# Substitutions in an antibody Fv against an ester cyclase

The antibody covers a surface of an Actinomycetes ester cyclase formed mostly by loops, together with parts of strands and helices. This surface presents exposed backbone, charged side chains and small nonpolar patches. All structures and binding effects described here are computed predictions rather than measurements.

Target sequence: MSTQELRDFYLRYVELANKREFARMADFAHEEVVMNGTPVKMADMVAEFYKHVEAVPDLHWEIQDLVVEGDTIAARLVDTGTPVKEWNGLAPTGKSVSFTETAFYRVRDGKFKYMSYLMDTDSVRRQLAG

Starting Fv: VH: QVQLQESGPGLVKPSETLSLTCTVSGFSISSGLWHWVRQAPGKGLEWLGVISSSGVTFYNTPFTSRLTISVDTSKNQFSLKLSSVTAADTAVYYCARIEPPRSSHWGQGTLVTVSS VL: EIVLTQSPDFQSVTPKEKVTITCRASQSVNSNLHWYQQKPDQSPKLLIKHASTLASGIPSRFSGSGSGTDFTLTINSLEAEDAATYYCQQQNELPYTFGQGTKLEIK

Computed backbone of the complex, before any changes:
Amino acid sequence: MSTQELRDFYLRYVELANKREFARMADFAHEEVVMNGTPVKMADMVAEFYKHVEAVPDLHWEIQDLVVEGDTIAARLVDTGTPVKEWNGLAPTGKSVSFTETAFYRVRDGKFKYMSYLMDTDSVRRQLAG
Amino acid sequence: QVQLQESGPGLVKPSETLSLTCTVSGFSISSGLWHWVRQAPGKGLEWLGVISSSGVTFYNTPFTSRLTISVDTSKNQFSLKLSSVTAADTAVYYCARIEPPRSSHWGQGTLVTVSS
Amino acid sequence: EIVLTQSPDFQSVTPKEKVTITCRASQSVNSNLHWYQQKPDQSPKLLIKHASTLASGIPSRFSGSGSGTDFTLTINSLEAEDAATYYCQQQNELPYTFGQGTKLEIK
């Protein structure tokens, strides 16, 4: 895929997450992916997305920076939402949170094969503390 | 464009149950938080409660014994029931999608009068 | 429950003047304080989010400031269309609450 095709692919992926269209994840990810160094099934990846949006029903992913080099996508996002259930080990308070997420992806045969991400959970903890 | 519309009876007798439905269009109710707020004539806004599409609710303290908020994702609707109403429950009732830090969207409001 | 107390309850104002409305919280709400505008027979409209950020489509004559317990909404150079009731709202903790409102009228 060209650089522009990979950028458009990533924009559509973020849009899928924001629209909760997780049943279409097969358009973006292989049946098995390596996530943070561990092989996982796409179905387990989708299950984790559902857990996040159940705990944080208004969770929203907003791209801040997007870089493509070869078959690698690197992104910095700001994620926002209001937890209504325990999330990342933290009790809900009614407060909304805003935090940074960074991620690297490698694409093989037009779909994600390797994904590595980090969420600023310390910032979430500080915002929910009190 | 997200649109919310309240519907239900405009007149309810004392001691009966007030029942309203909010129909959402232009957006799926499966994401976000869905609120009910009311405003008595000439008075301020009063937050009643919130529901998620998975059915998690939180109610304002004075209403915990009388208020039920429910969601029907297949119809893209959420609803309010307030039992044992009195004249003090006469108000304009608003449904809303409230998403700080990003946005909020409100219905037009519907007046419900509690009278014999 | 967090009580929000607005001041003044009512103000009659002259067009083009600066208007200041305050909101005091009974305990800290950090920056989780939002302002709504409500014109007669209309639903509330989000004006300021997170104490100081203008909502989309809101004129720059509106501004907000404050954190913790003391917050201010400012209308710089009032327009006739700004005649409305203004509410602060906190979403720092459940249950969410509104201030009692400040009604602005044009002289």

Residues are numbered sequentially along each chain, and those labelled heavy or light belong to the antibody.

## Heavy G32S

The heavy G32S candidate falls far short of the starting design in predicted binding. Heavy Gly32, in CDR-H1, forms a backbone-to-backbone hydrogen bond with target Pro57. With serine, no reliable pose emerges, perhaps because this close approach leaves little room for a side chain.

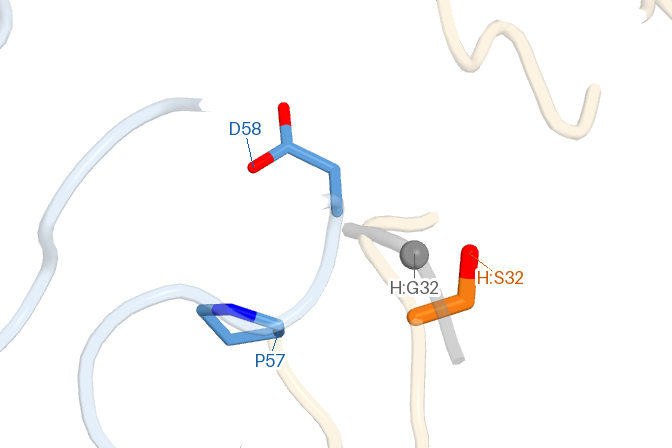
Heavy G32S beside target Pro57 and Asp58, with the old side chain gray, the new one orange and target residues blue. These views use one predicted model apiece and draw its polar contacts as dashes; only those that persist from model to model count as bonds in the text.

## Heavy G32N/S54Q and light L94N

Owing to heavy G32N/S54Q and light L94N, the modelled complex weakens greatly. Originally, heavy Gly32 and light Leu94 bond to the target backbone, while heavy Ser54 grazes target Glu54 and Lys85. The candidate cannot be placed reliably, and although glycine loss may suffice, the three effects are inseparable.

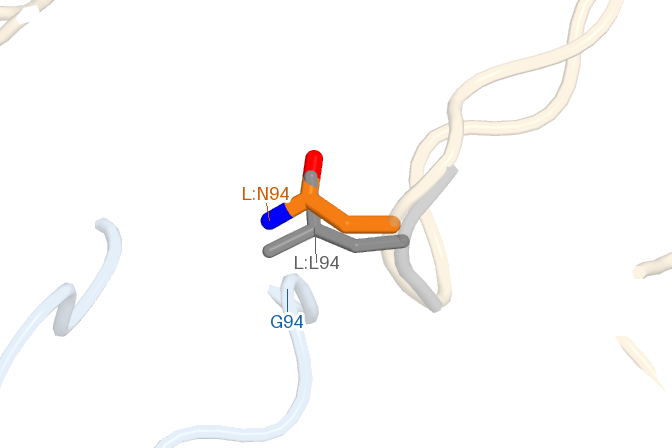
Light L94N near target Gly94, overlaid on the earlier pose.

## Light L94F

Applied to the starting design, light L94F strongly favors predicted binding. This CDR-L3 position keeps its backbone hydrogen bond to target Thr93 and now rests against Thr93 as well as Gly94. A flat ring plausibly covers this loop better than branched leucine does. This becomes the best design so far.

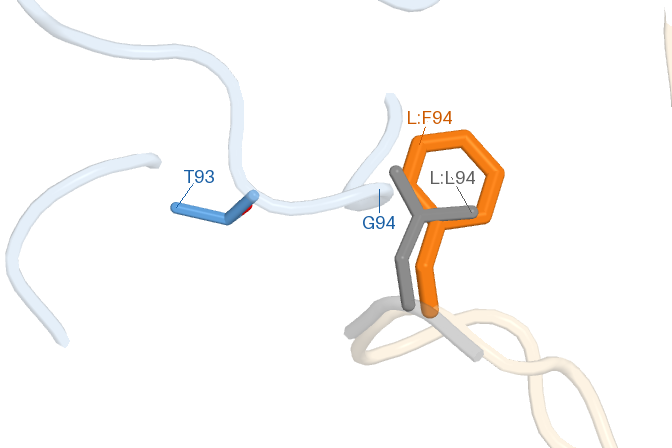
Light L94F beside target Thr93 and Gly94.

## Heavy F58L

Checked in silico, heavy F58L looks neutral. Either side chain at this CDR-H2 position contacts target Val84, suggesting that the ring is dispensable. Heavy Ser30 also gains contact with target Arg20, but the substitution is not kept.

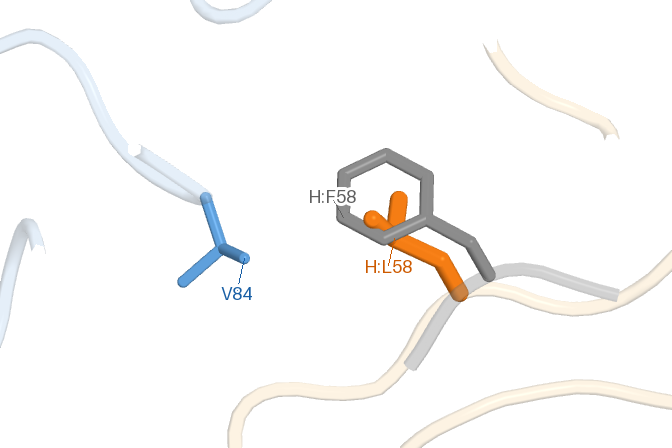
Heavy F58L beside target Val84.

## Light Q91S

Consider light Q91S: predicted affinity drops sharply relative to the best design so far. Light Gln91, in CDR-L3, skims target Gly94, Lys95 and Ser96. Serine gains a backbone hydrogen bond to target Ser96, but the pose shifts. Heavy Leu33 leaves target Thr82 and Val84, heavy Pro101 leaves target Thr80, and heavy Arg102 approaches the likewise positive target Arg20. These costs probably outweigh the new contacts, and glutamine stays.

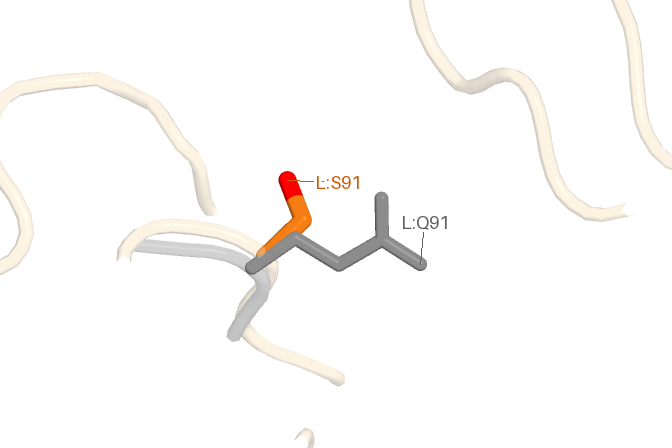
Light Q91S, with the old binder overlaid on the new pose and no target residue near enough to draw.

## Heavy V56W/R102T

The heavy V56W/R102T candidate underperforms the best design so far in predicted binding. In CDR-H2, valine contacts target Val84 and Lys85, whereas tryptophan retains only Val84. In CDR-H3, the shorter threonine loses arginine's contact with target His60. Either substitution could be responsible.

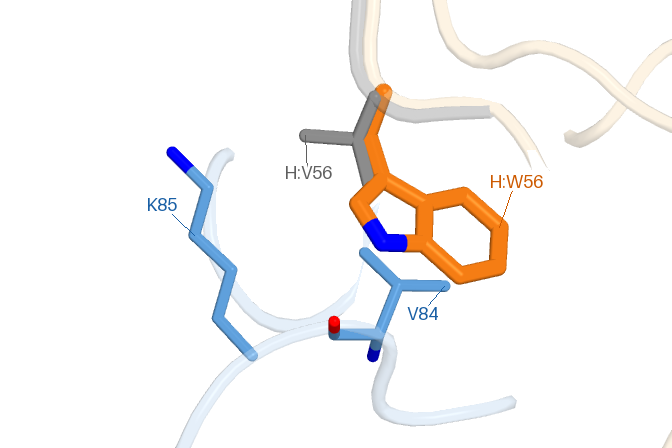
Heavy V56W beside target Val84 and Lys85.

## Heavy S30F and light E93K

Owing to heavy S30F and light E93K, the modelled complex strengthens. In CDR-H1, serine scarcely reaches target Arg20, but phenylalanine lies against it, a pairing that often suits aromatic rings. Heavy Ser31 also gains a hydrogen bond to the backbone of target Asn18. Light residue 93 stays peripheral despite its charge reversal. Neither substitution is tested alone, and both are carried forward.

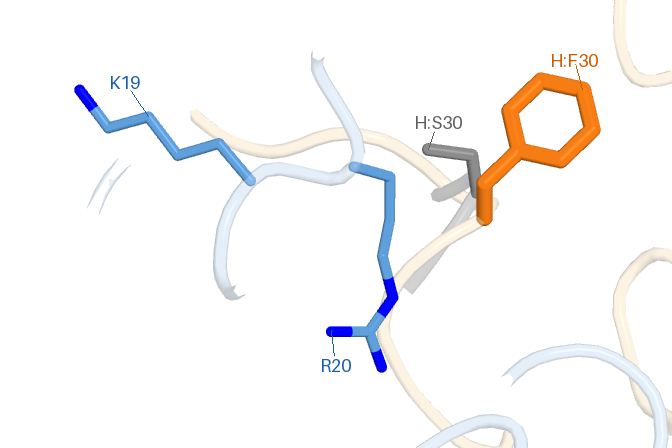
Heavy S30F beside target Lys19 and Arg20.

## Heavy G32S/L33D

Applied to the best design so far, heavy G32S/L33D strongly disfavors predicted binding. Heavy Leu33, in CDR-H1, normally nestles among target Pro57, Asp58, Thr82 and Val84, and the candidate has no dependable pose. Aspartate could repel target Asp58, although heavy G32S is already damaging alone.

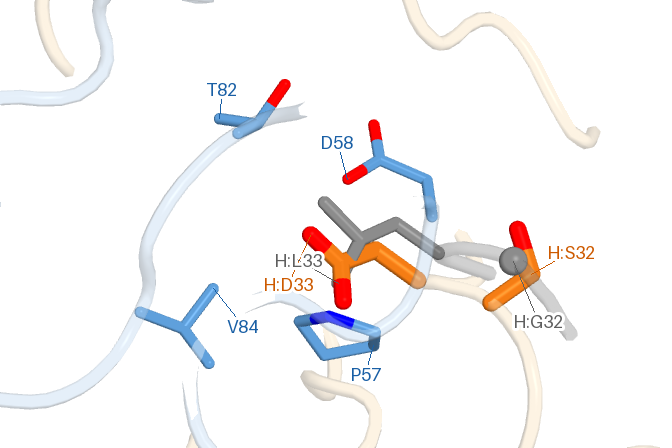
Heavy G32S/L33D overlaid on the earlier pose, near target Pro57, Asp58, Thr82 and Val84.

## Heavy L33P

Checked in silico, heavy L33P looks like a major downgrade. The binding mode becomes uncertain. Proline probably cannot fill the space leucine occupies between target Pro57 and Val84, and it may distort the neighboring backbone.

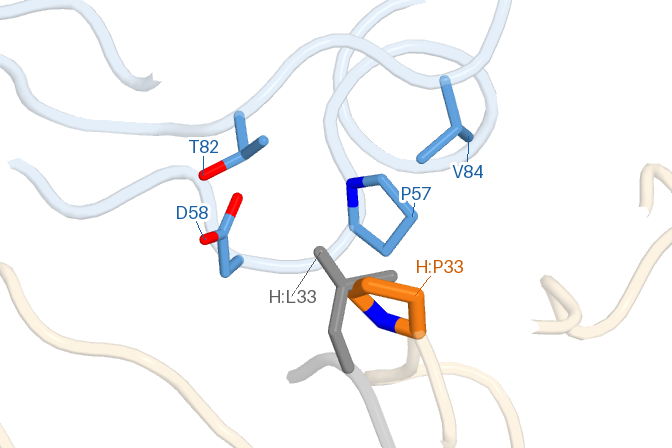
Heavy L33P among target Pro57, Asp58, Thr82 and Val84.

## Heavy L33R

Consider heavy L33R: predicted affinity is greatly lowered. Although arginine could in principle pair with target Asp58, no convincing pose results. The site appears to need leucine's nonpolar shape more than a complementary charge.

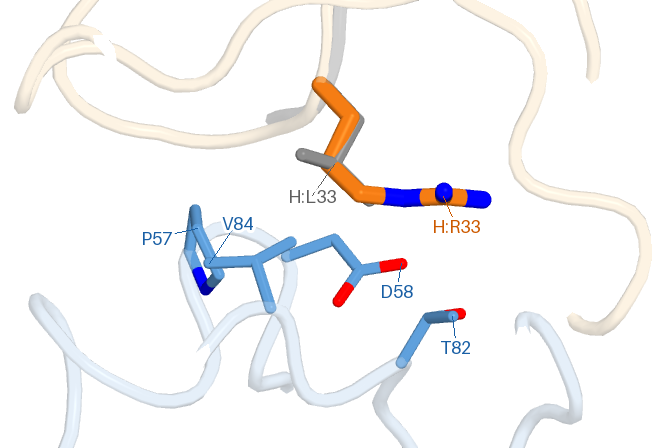
Heavy L33R among target Pro57, Asp58, Thr82 and Val84.

## Heavy R102Q

In predicted binding, heavy R102Q trails the best design so far. Glutamine still touches target His60 but exchanges arginine's hydrogen bond to it for one to target Thr80. Heavy Glu99 now lies near target Asp58, so removing the positive charge may expose repulsion between these acids.

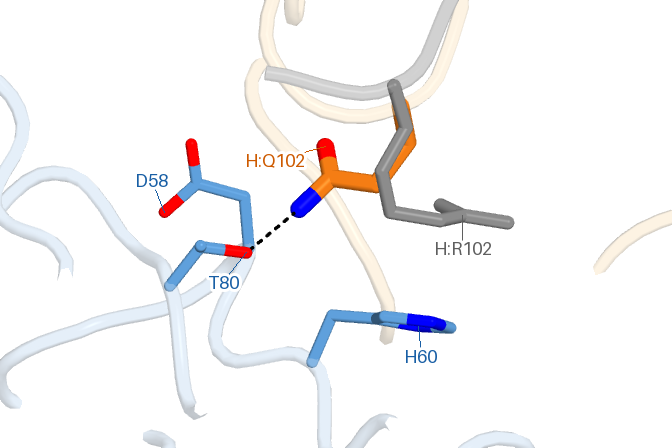
Heavy R102Q beside target Asp58, His60 and Thr80.

## Light F94L

Owing to light F94L, the modelled complex weakens markedly. Leucine keeps contact with target Gly94 but here loses both packing and the backbone hydrogen bond at target Thr93. Heavy Phe58 also leaves target Val84. This reversal supports the value of the ring, which is retained.

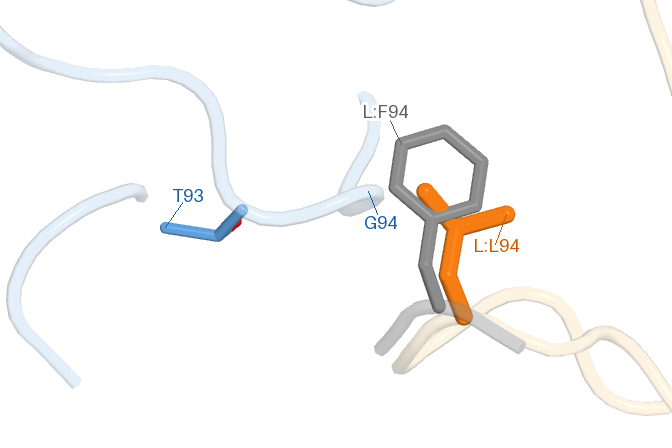
Light F94L beside target Thr93 and Gly94.

## Heavy F27L/L33H

Applied to the best design so far, heavy F27L/L33H greatly impairs predicted binding, leaving no trustworthy pose. Heavy Phe27 only brushes target Asn18, whereas heavy Leu33 is well packed. A poor fit for polar histidine would match the other leucine replacements, though its effect is not isolated.

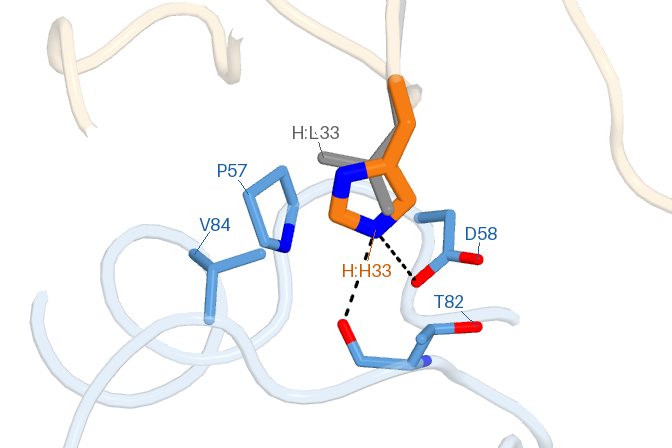
Heavy L33H among target Pro57, Asp58, Thr82 and Val84.

## Light Y96V

Checked in silico, light Y96V looks like a downgrade. This CDR-L3 tyrosine lies against target Gly94 and hydrogen-bonds to its backbone. Valine makes no lasting contact, presumably because it lacks both the reach and the hydroxyl.

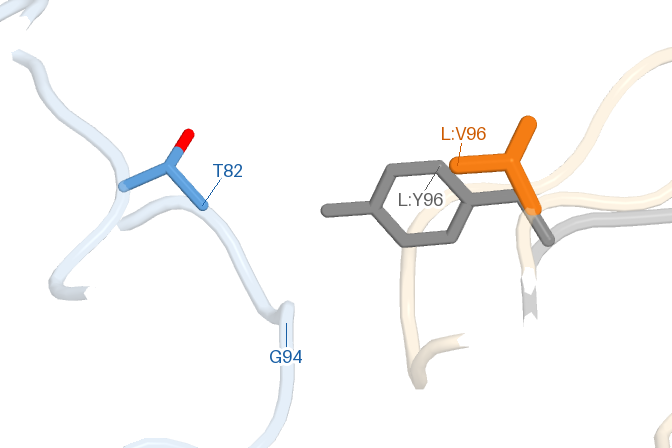
Light Y96V near target Thr82 and Gly94.

## Heavy F30Y/G32A

Consider heavy F30Y/G32A: expected affinity is lowered. Tyrosine preserves the contact with target Arg20, and alanine the backbone bond with target Pro57, but heavy Ser31 loses its bond to target Asn18. Either added group might nudge CDR-H1 out of position.

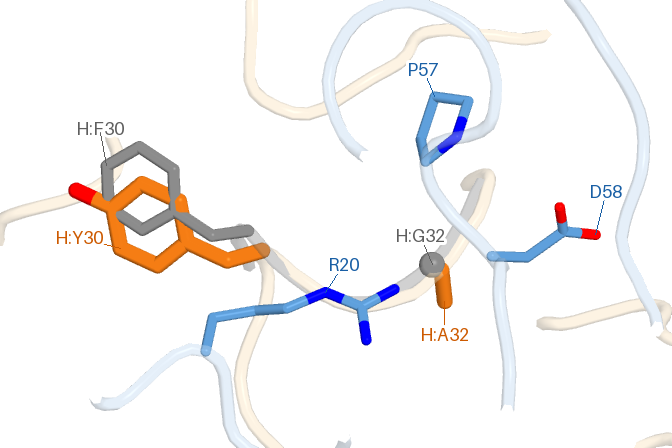
Heavy F30Y/G32A beside target Arg20, Pro57 and Asp58.

## Heavy S28P and light N30R

The candidate with heavy S28P and light N30R is predicted to bind less well than the best design so far. Proline gives up a marginal contact with target Lys19. In CDR-L1, arginine replaces a scarcely engaged asparagine and hydrogen-bonds to target Gln127 and the Ser96 backbone. However, heavy Leu33 leaves target Val84, and light Phe94 loses its backbone bond with target Thr93. The added bonds apparently fail to repay such losses.

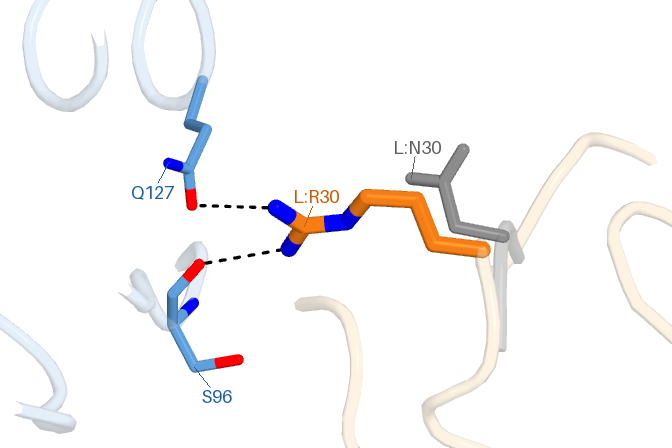
Light N30R near target Ser96 and Gln127, with the old binder overlaid on the new pose.

## Heavy F27H/P101R and light Q91S

Owing to heavy F27H/P101R and light Q91S, the modelled complex strengthens. In CDR-H3, proline contacts only target Thr80. Arginine keeps that contact, extends along target Ser96, Val97 and Ser98, and hydrogen-bonds to target Gln127 and to both the backbone and side chain of Ser96. Heavy Pro100 also settles against target Ser96.

Heavy His27 makes no persistent contact, and light Ser91, harmful alone in an earlier design, remains marginal. Arginine is therefore a plausible contributor, but no candidate isolates it. All three substitutions are kept.

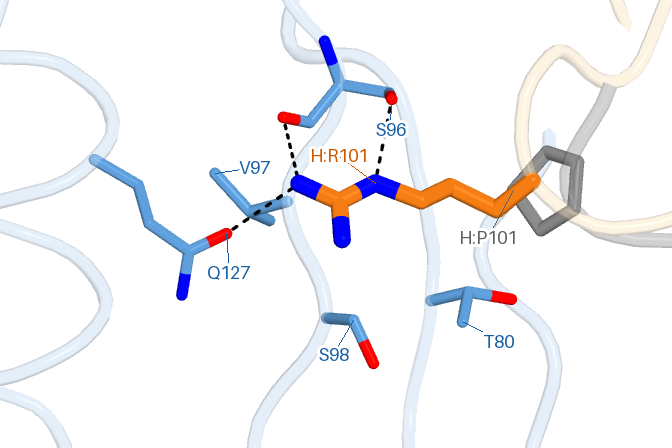
Heavy P101R beside target Thr80, Ser96, Val97, Ser98 and Gln127.

## The resulting design

The best design overall combines heavy F27H/S30F/P101R with light Q91S/E93K/L94F. It is predicted to bind far better than the starting Fv, with a confidently modelled interface.

Final Fv: VH: QVQLQESGPGLVKPSETLSLTCTVSGHSIFSGLWHWVRQAPGKGLEWLGVISSSGVTFYNTPFTSRLTISVDTSKNQFSLKLSSVTAADTAVYYCARIEPRRSSHWGQGTLVTVSS VL: EIVLTQSPDFQSVTPKEKVTITCRASQSVNSNLHWYQQKPDQSPKLLIKHASTLASGIPSRFSGSGSGTDFTLTINSLEAEDAATYYCQQSNKFPYTFGQGTKLEIK

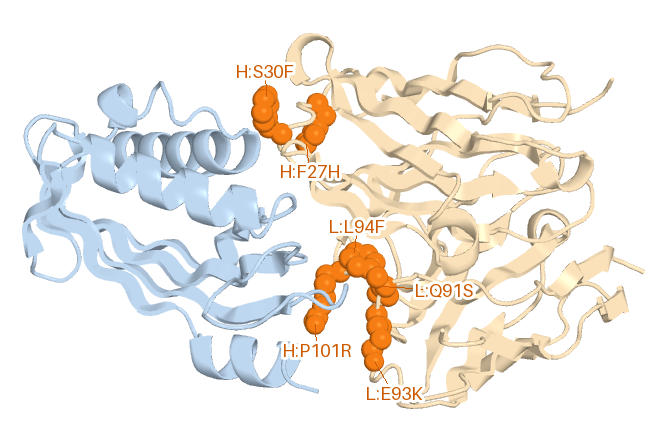
The final complex, with the target pale blue, the binder pale orange and side chains that differ from the start as orange spheres.

## What this target wants from a binder

The predictions favor close packing around hydrogen bonds to the target's loop backbone. Near target Pro57, they prefer glycine at heavy 32 and nonpolar leucine at heavy 33. At target Thr93 and Gly94, they prefer the aromatic light Phe94 and Tyr96, and at target His60, the long, positive heavy Arg102. Heavy Phe30 against target Arg20 and heavy Arg101 along target Ser96 are also favored, though only as parts of combined substitutions.

The predictions argue against adding a side chain at heavy 32, placing proline or a charged or polar residue at heavy 33, and shortening heavy Arg102, light Phe94 or light Tyr96. New hydrogen bonds are not expected to help when they come at the expense of these central contacts.